# Designing a minibinder against DivK

The target is the polar-differentiation response regulator DivK from Piscirickettsiaceae, possibly a single domain of it.

Target sequence: MESFKILLVEDNLVNQKVAVALLEKMGYQADITANGQEALEALAQTPYDLILMDCQMPVKDGYETTRAIRALDNPLSDIPIIAMTANAMAGDDEKCYEAGMNDYMTKPINSKLMAEKIDAFAKRKNAAKQVNKHC

Starting minibinder: NPLAFMTEEEIDIYIERQYTLTAIEVLEDLIRNTGDDDIRAQARRNLRQARRLARRLRREIRRRMRERNQ

This is the structural model for those sequences.
């Protein structure tokens, strides 16, 4: 089976445990980091296909972490990032996109919506592979 | 096969409920196995919320199916 590997950036242990179980039930392999600095270190070690980025974290928030990723001088700078934000106020989607995120979800996360958004990126990867196979 | 008799909207709600039930299982396991009182207390709060959601989603599926059969 071809894998689609997700990096979850989330500081709360209960939220981490639930999210990983949901991702696994959806058929996705996920690693966890607790903050933006750990996320940057993980990206240097492992090729991920998608980041689920909590926007509101202590120390280095998800916006700062995304900007740091986008500033990299390598292909990791283009990695898809879906924001998870507590705030649904007007302009919050603009903050996500201005930082360089590709999509966003508001908390509390709707699991069905999460699956749909992740599946969309996974389908893009699979479609690219199928085109190469059928050339 | 409960999906065979559901509309697309009802299937969406059913799937969200299945994910909510997975969250419940994880939270119950965490409550049983953690040695940390703060983690247990947070997991219990999350568990109450997840149980309420699972019941609400079940009622919503039942309501939609009843209305469709009238």
């Amino acid at each position: 089976m071809e894998s689609f590997k997700i990096l979850l950036v989330e500081d709360n242990l209960v939220n981490q445990k639930v999210a990983v179980a949901l991702l696994e039930k959806m058929g996705y392999q996920a690693d966890i980091t607790a903050n933006g600095q750990e996320a940057l270190e993980a990206l240097a070690q492992t090729p991920y296909d998608l980041i689920l980025m909590d926007c509101q974290m202590p120390v280095k928030d998800g916006y700062e972490t995304t900007r740091a990723i986008r500033a990299l001088d390598n292909p990791l700078s283009d990695i898809p990032i879906i924001a998870m934000t507590a705030n649904a106020m007007a302009g919050d989607d603009e903050k996500c996109y201005e930082a360089g995120m590709n999509d966003y979800m508001t908390k509390p996360i709707n699991s069905k919506l999460m699956a749909e958004k992740i599946d969309a990126f996974a389908k893009r990867k699979n479609a690219a592979k199928q085109v190469n196979k059928h050339c | 096969n409960p999906l065979a008799f559901m509309t697309e909207e009802e299937i969406d709600i059913y799937i969200e409920r299945q994910y909510t039930l997975t969250a419940i299982e994880v939270l119950e396991d965490l409550i049983r196995n953690t040695g940390d009182d703060d983690i247990r207390a947070q997991a219990r709060r999350n568990l109450r919320q997840a149980r309420r959601l699972a019941r609400r989603l079940r009622r919503e599926i039942r309501r939609r199916m009843r209305e469709r059969n009238q």

All structures and binding outcomes here are computed, and none has been measured.

## Helix 1 and the target's Ser111 and Lys112

With E16S, A23L and A43V in place, the target is predicted to be engaged far worse than by the starting design. The binder's Glu16 hydrogen-bonds to the backbone of target Ser111 and Lys112, which serine may be too short to reach. Both alanines also grow, beside target Val18 and Val14 respectively. The variant has no reliable placement, so these effects cannot be separated.

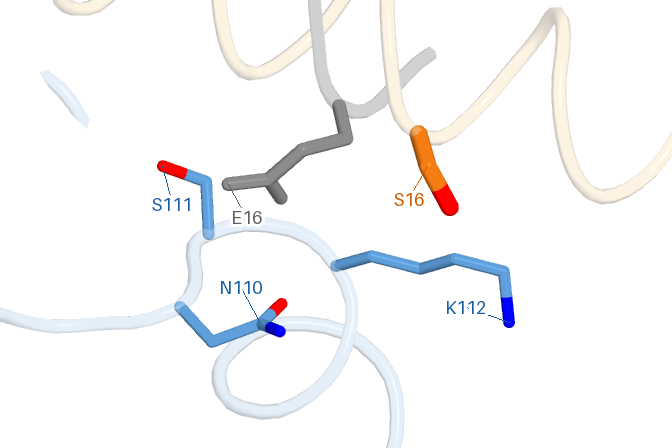
E16S near target Asn110, Ser111 and Lys112, with the old side chain gray, the new one orange and target residues blue. Only one of the repeated predictions is pictured each time, with dashes for its possible hydrogen bonds; some don't hold up in repeat predictions, and the text doesn't count them.

The combination E16A, T22V and I39S pushes predicted binding sharply downward, leaving the docking uncertain. Alanine cannot make the side-chain hydrogen bonds of Glu16, and serine offers little to replace binder Ile39 against target Leu13. Valine roughly keeps the shape of binder Thr22, which rests on target Ala21, Leu22 and Lys25.

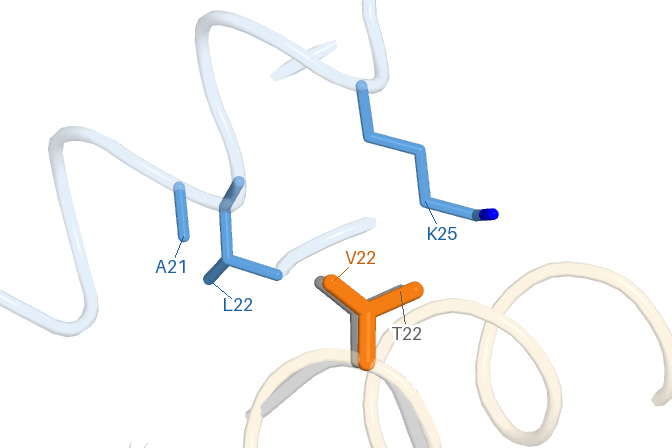
T22V, overlaid on the earlier pose, beside target Ala21, Leu22 and Lys25.

When E16L, L30Y and Q42N are applied, contact with the target is expected to weaken greatly. No dependable complex emerges. Leucine removes the Glu16 carboxylate, tyrosine adds bulk where binder Leu30 meets target Val14 and Lys17, and asparagine shortens the side chain that hydrogen-bonds to target Asn12.

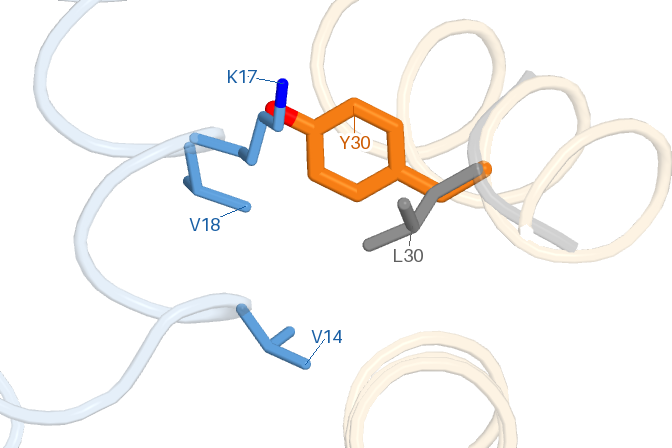
L30Y, overlaid on the earlier pose, beside target Val14, Lys17 and Val18.

Once E16D, Y19S and L30M are introduced, the binder is predicted to hold the target far more loosely, with no settled orientation. Its Tyr19 lies across target Leu22, Lys25, Met26, Ser111, Lys112 and Ala115, a surface that serine could hardly cover. Aspartate keeps the charge of Glu16 but shortens its reach.

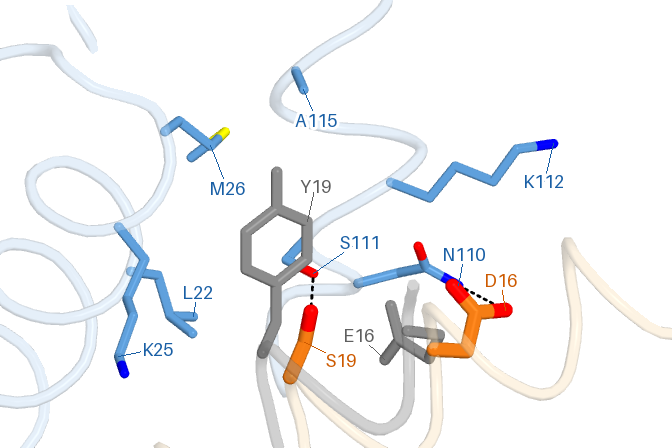
Y19S and E16D with target Leu22, Lys25, Met26, Asn110, Ser111, Lys112 and Ala115.

## The face of helix 1

If I15H, T22V and E25R are tested, they should come out ahead of the starting design in predicted binding. The binder's His15 gives up the contact that isoleucine made with target Lys112, Val22 keeps the neighbours that threonine had, and Arg25 makes no persistent contact. The contacts therefore do not explain the gain. All three mutations are carried forward in the current lead.

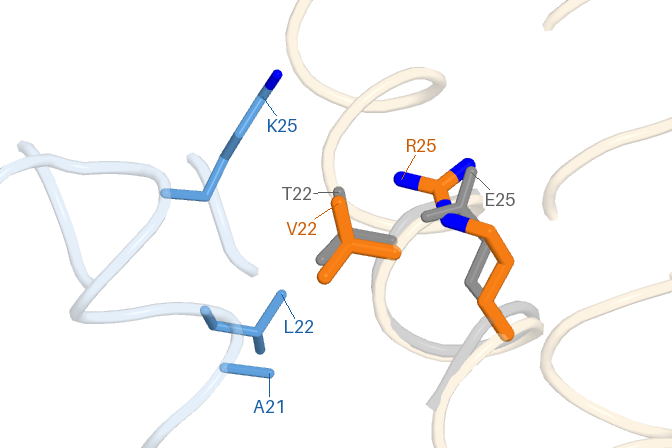
T22V and E25R near target Ala21, Leu22 and Lys25.

With D12A, H15N and E16R in place, modelled engagement is far worse than for the current lead, and the binder cannot be placed with confidence. Alanine removes the salt bridge from binder Asp12 to target Lys112, while arginine brings a positive charge toward that same lysine. Electrostatics is a plausible cause.

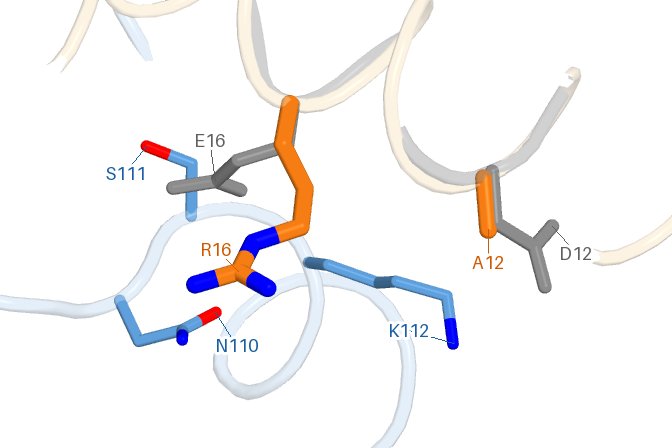
E16R and D12A, overlaid on the earlier pose, near target Asn110, Ser111 and Lys112.

The next step, E16Q, L27V and N46Q, drives computed binding steeply downward. The binder's Gln16 lies against target Asn110 instead of bonding to the Ser111 and Lys112 backbone, and its Asp12 trades the salt bridge for a hydrogen bond to Asn110. The smaller Val27 only grazes target Val14 and Val18. A new hydrogen bond from binder Gln46 to target Asn15 apparently cannot compensate.

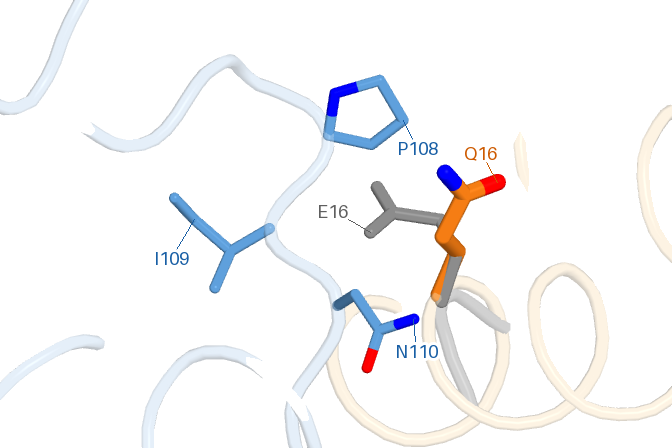
E16Q, with the old binder overlaid on the new pose, near target Pro108, Ile109 and Asn110.

When Y19F, L27W and Q42S are applied, predicted contact weakens greatly and no clear binding mode remains. Phenylalanine keeps the ring of binder Tyr19 without its hydroxyl. Tryptophan may crowd target Val18, where leucine fitted, and serine may fall short of target Asn12.

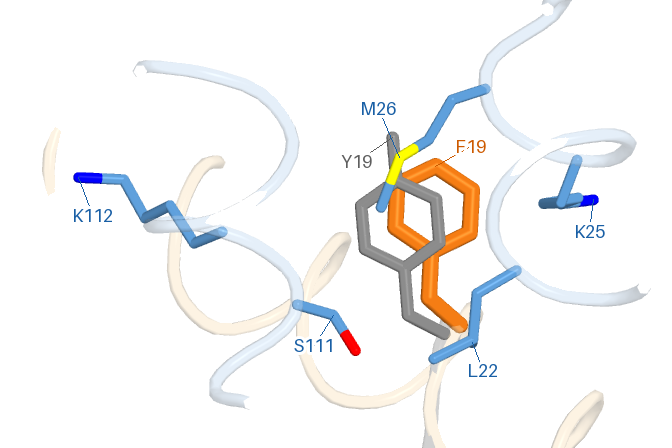
Y19F, overlaid on the earlier pose, beside target Leu22, Lys25, Met26, Ser111 and Lys112.

Once E16D, Y19A and I39M are introduced, the binder is expected to bind far more loosely, and its position is unresolved. As in the earlier pairing of E16D with Y19S, the acid is shortened and the aromatic ring removed together, so either could be responsible. Methionine also changes the shape presented to target Leu13.

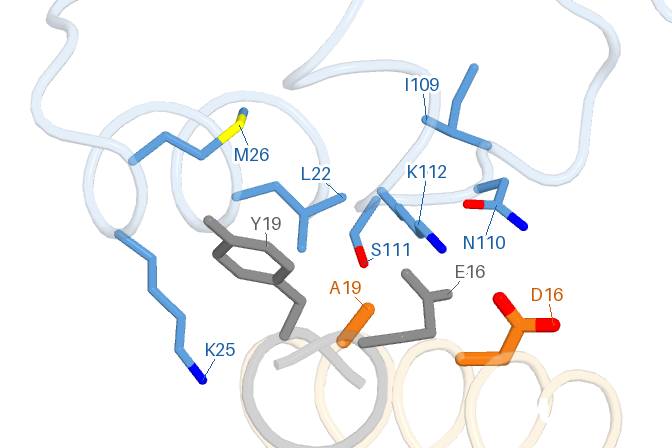
Y19A and E16D with target Leu22, Lys25, Met26 and Ile109 through Lys112.

If D12N, E16L and Q42H are tested, they are predicted to fall far behind the current lead, without a trustworthy docking. Both binder acids near target Lys112 become neutral: asparagine resembles aspartate in shape but cannot form a salt bridge. Histidine puts a rigid ring where flexible Gln42 reached target Asn12.

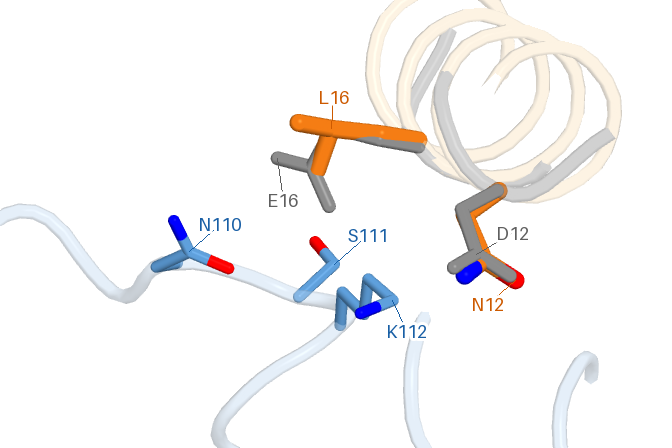
E16L and D12N, overlaid on the earlier pose, near target Asn110, Ser111 and Lys112.

## Helix 2 and the target's Leu13 and Val14

With D12N, I39Y and A43Q in place, the target is predicted to be engaged far worse, in no well-defined geometry. Binder Glu16 is retained this time, but the charge at position 12 is again lost. The larger side chains on helix 2 may also crowd target Leu13 and Val14.

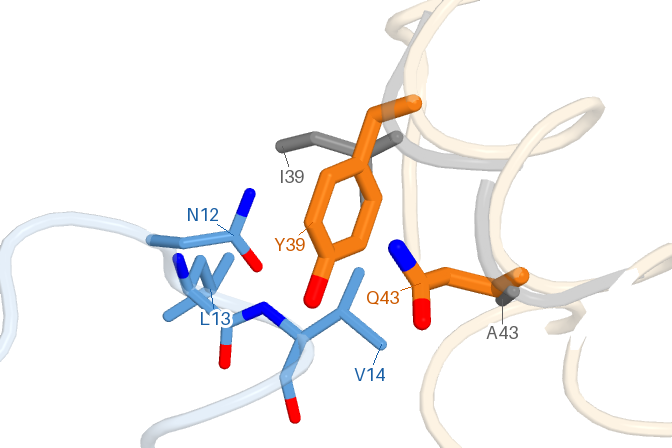
I39Y and A43Q, overlaid on the earlier pose, beside target Asn12, Leu13 and Val14.

The combination V22T, T34S and N46D moves predicted binding upward. The restored binder Thr22 sits on target Ala21 and Leu22, Ser34 lies in a loop without lasting target contact, and Asp46 just brushes target Val14 and Asn15, as asparagine did. Elsewhere, binder Leu30 gains contact with target Lys17, and Ile39 with Val14. This packing may outweigh the loss of Glu16's hydrogen bond to target Ser111 and the approach of binder Arg25 to the like-charged target Lys25. No single mutation can be credited, and all three pass into the current lead.

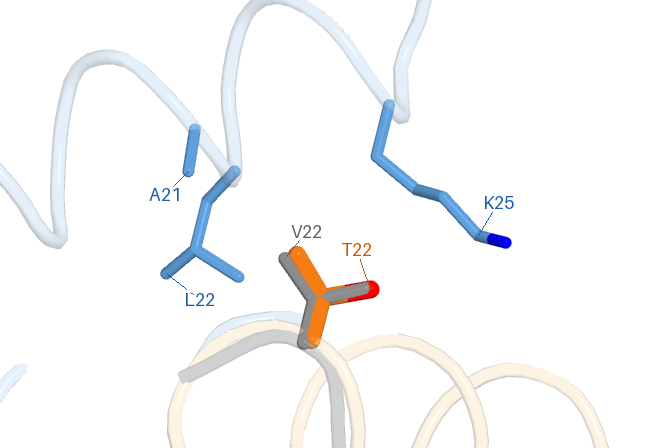
V22T beside target Ala21, Leu22 and Lys25.

When Y19F, I39T and D46P are applied, modelled contact weakens. The binder's Phe19 still covers target Lys25, Met26 and Ser111 and adds Leu22, which suggests looking to helix 2 for the loss. There, Thr39 keeps target Leu13 but loses Val14, while Gln42 loses both Val14 and a hydrogen bond to target Asn15, although Ala43 moves onto Val14. Proline, which lacks a backbone amide hydrogen, may disturb this helix.

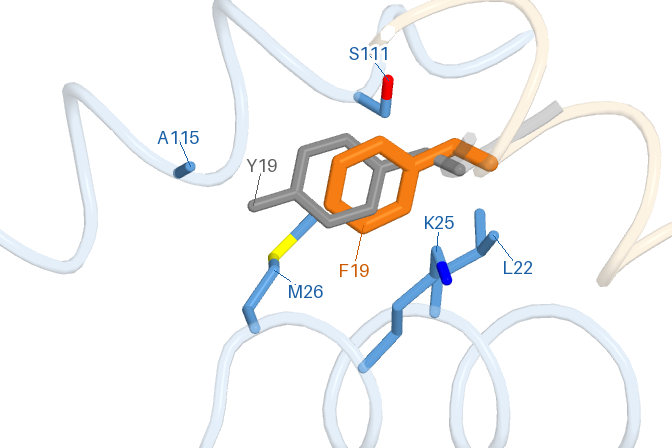
Y19F beside target Leu22, Lys25, Met26, Ser111 and Ala115.

## Around the target's Lys112, Lys25 and Val18

Once D12A, E16H and S34N are introduced, the binder is predicted to bind far more loosely. Its Ala12 makes no salt bridge, and His16 lies against target Pro108 instead of Lys112. The whole binder shifts, and Tyr19 leaves target Lys25, Met26 and Ser111 for Val18 and Pro108.

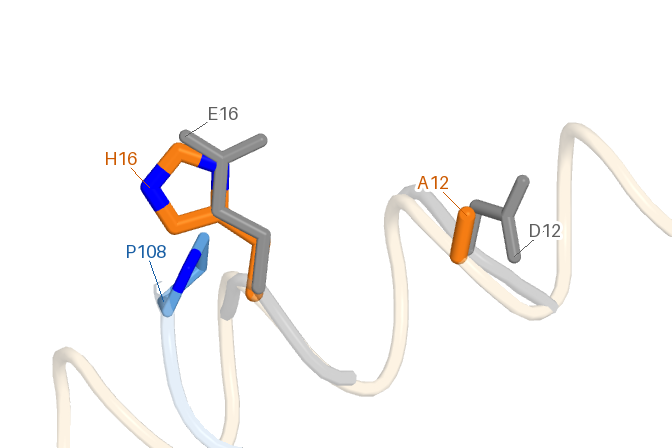
E16H and D12A, with the old binder overlaid on the new pose, near target Pro108.

If D12A and E16H are tested with A43S instead, they again come out far behind the current lead in the predictions. The binder's Ser43 loses a faint contact with target Val14, and the same shift recurs. Because the third mutation differs, the shared pair is the likely cause: the two acids seem to hold helix 1 in register at target Lys112.

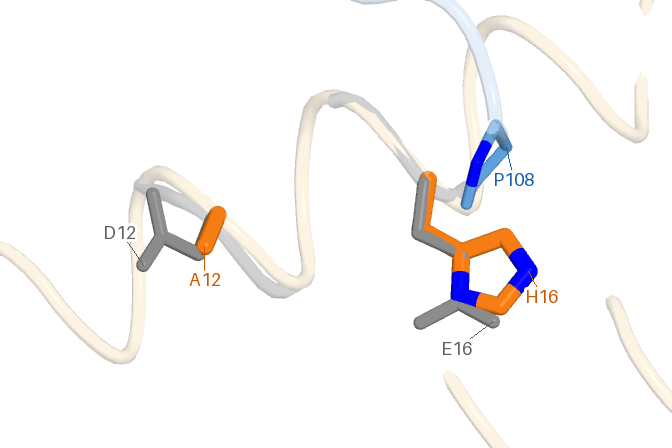
E16H and D12A in this variant, with the old binder overlaid on the new pose, near target Pro108.

With Y19D, A23R and L30M in place, computed engagement is far worse. The binder's Asp19 forms a salt bridge with target Lys25 and hydrogen-bonds to Ser111, Arg23 rests on target Val18, and Met30 additionally reaches target Leu13. However, position 19 no longer covers target Met26, and binder Asp12 loses Lys112. New polar contacts need not repay lost packing, perhaps because charged groups are costly to strip of water.

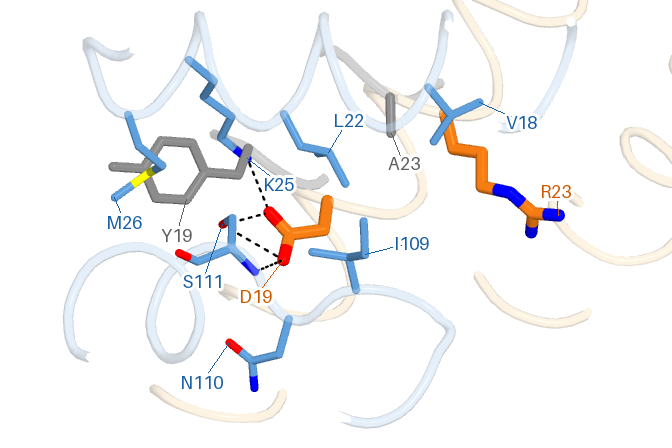
Y19D and A23R with target Val18, Leu22, Lys25, Met26 and Ile109 through Ser111.

The next step, D12N, Q18E and Y19R, sends expected binding sharply downward and yields no credible complex. Glutamate at binder position 18 could in principle attract target Lys25, but the Asp12 salt bridge becomes impossible, and arginine replaces an aromatic ring with a positive charge near that same Lys25.

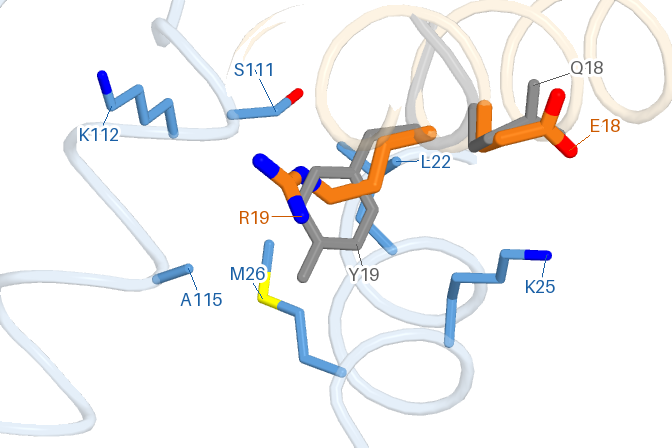
Y19R and Q18E, overlaid on the earlier pose, near target Leu22, Lys25, Met26, Ser111, Lys112 and Ala115.

When D12R, A23V and L27I are applied, contact is predicted to weaken greatly, leaving the arrangement in doubt. Arginine at binder position 12 would be expected to repel target Lys112. Valine and isoleucine remain nonpolar, but both branch close to the backbone, which suits helices less well and may alter the fit against target Val18.

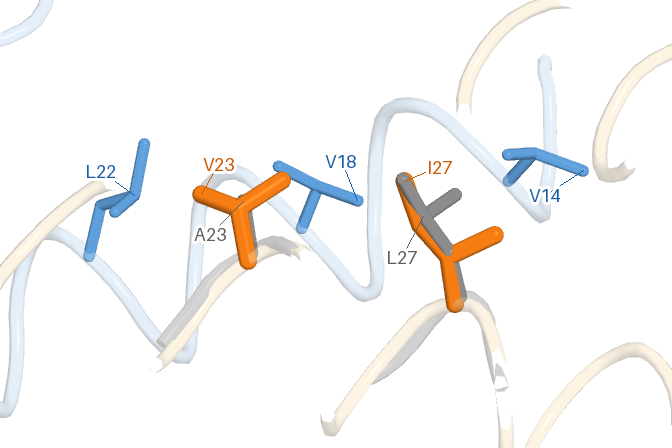
A23V and L27I, overlaid on the earlier pose, beside target Val14, Val18 and Leu22.

Once Y19D, L30G and A43W are introduced, modelled binding is far looser, with no convincing placement. The binder's aromatic ring is lost again, glycine removes the side chain lying on target Val14 and Lys17, and tryptophan is probably too large for the space beside Val14.

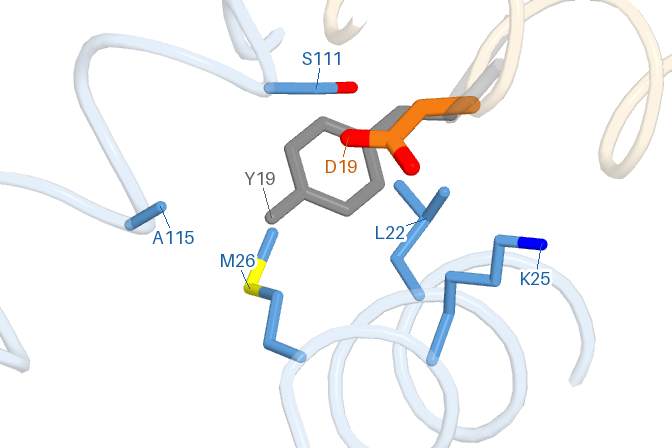
Y19D, overlaid on the earlier pose, beside target Leu22, Lys25, Met26, Ser111 and Ala115.

## The interface as a whole

The best design carries I15H, E25R, T34S and N46D, with position 22 back to threonine. It is predicted to bind far better than the starting design, through a confidently modelled interface.

Final sequence: NPLAFMTEEEIDIYHERQYTLTAIRVLEDLIRNSGDDDIRAQARRDLRQARRLARRLRREIRRRMRERNQ

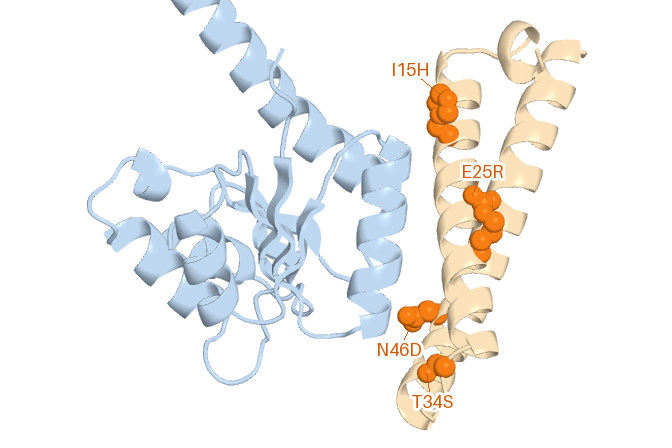
The whole final complex, with the target pale blue, the binder pale orange and side chains that differ from the start as orange spheres.

Every step changes several residues, so the preferences at individual positions are inferences. The predictions favor acids at binder positions 12 and 16: aspartate to form a salt bridge with target Lys112, and glutamate to lie against it. Every variant that replaces either fares far worse, including those with the shorter aspartate at 16.

At binder position 19 they favor an aromatic ring over target Lys25, Met26 and Ser111, with tyrosine the best supported. Position 22 accommodates threonine or valine against target Ala21 and Leu22. Medium-sized nonpolar side chains, the binder's Val26, Leu27, Leu30 and Ile39, cover the target's Leu13, Val14, Lys17 and Val18, while binder Gln42 has the reach to hydrogen-bond to target Asn12 and Asn15.

The predictions argue against removing the acids near target Lys112, putting small or charged residues at binder position 19, enlarging the alanines at 23 and 43, or placing proline in helix 2. They favor preserving this core and varying its margins, where all four retained mutations lie.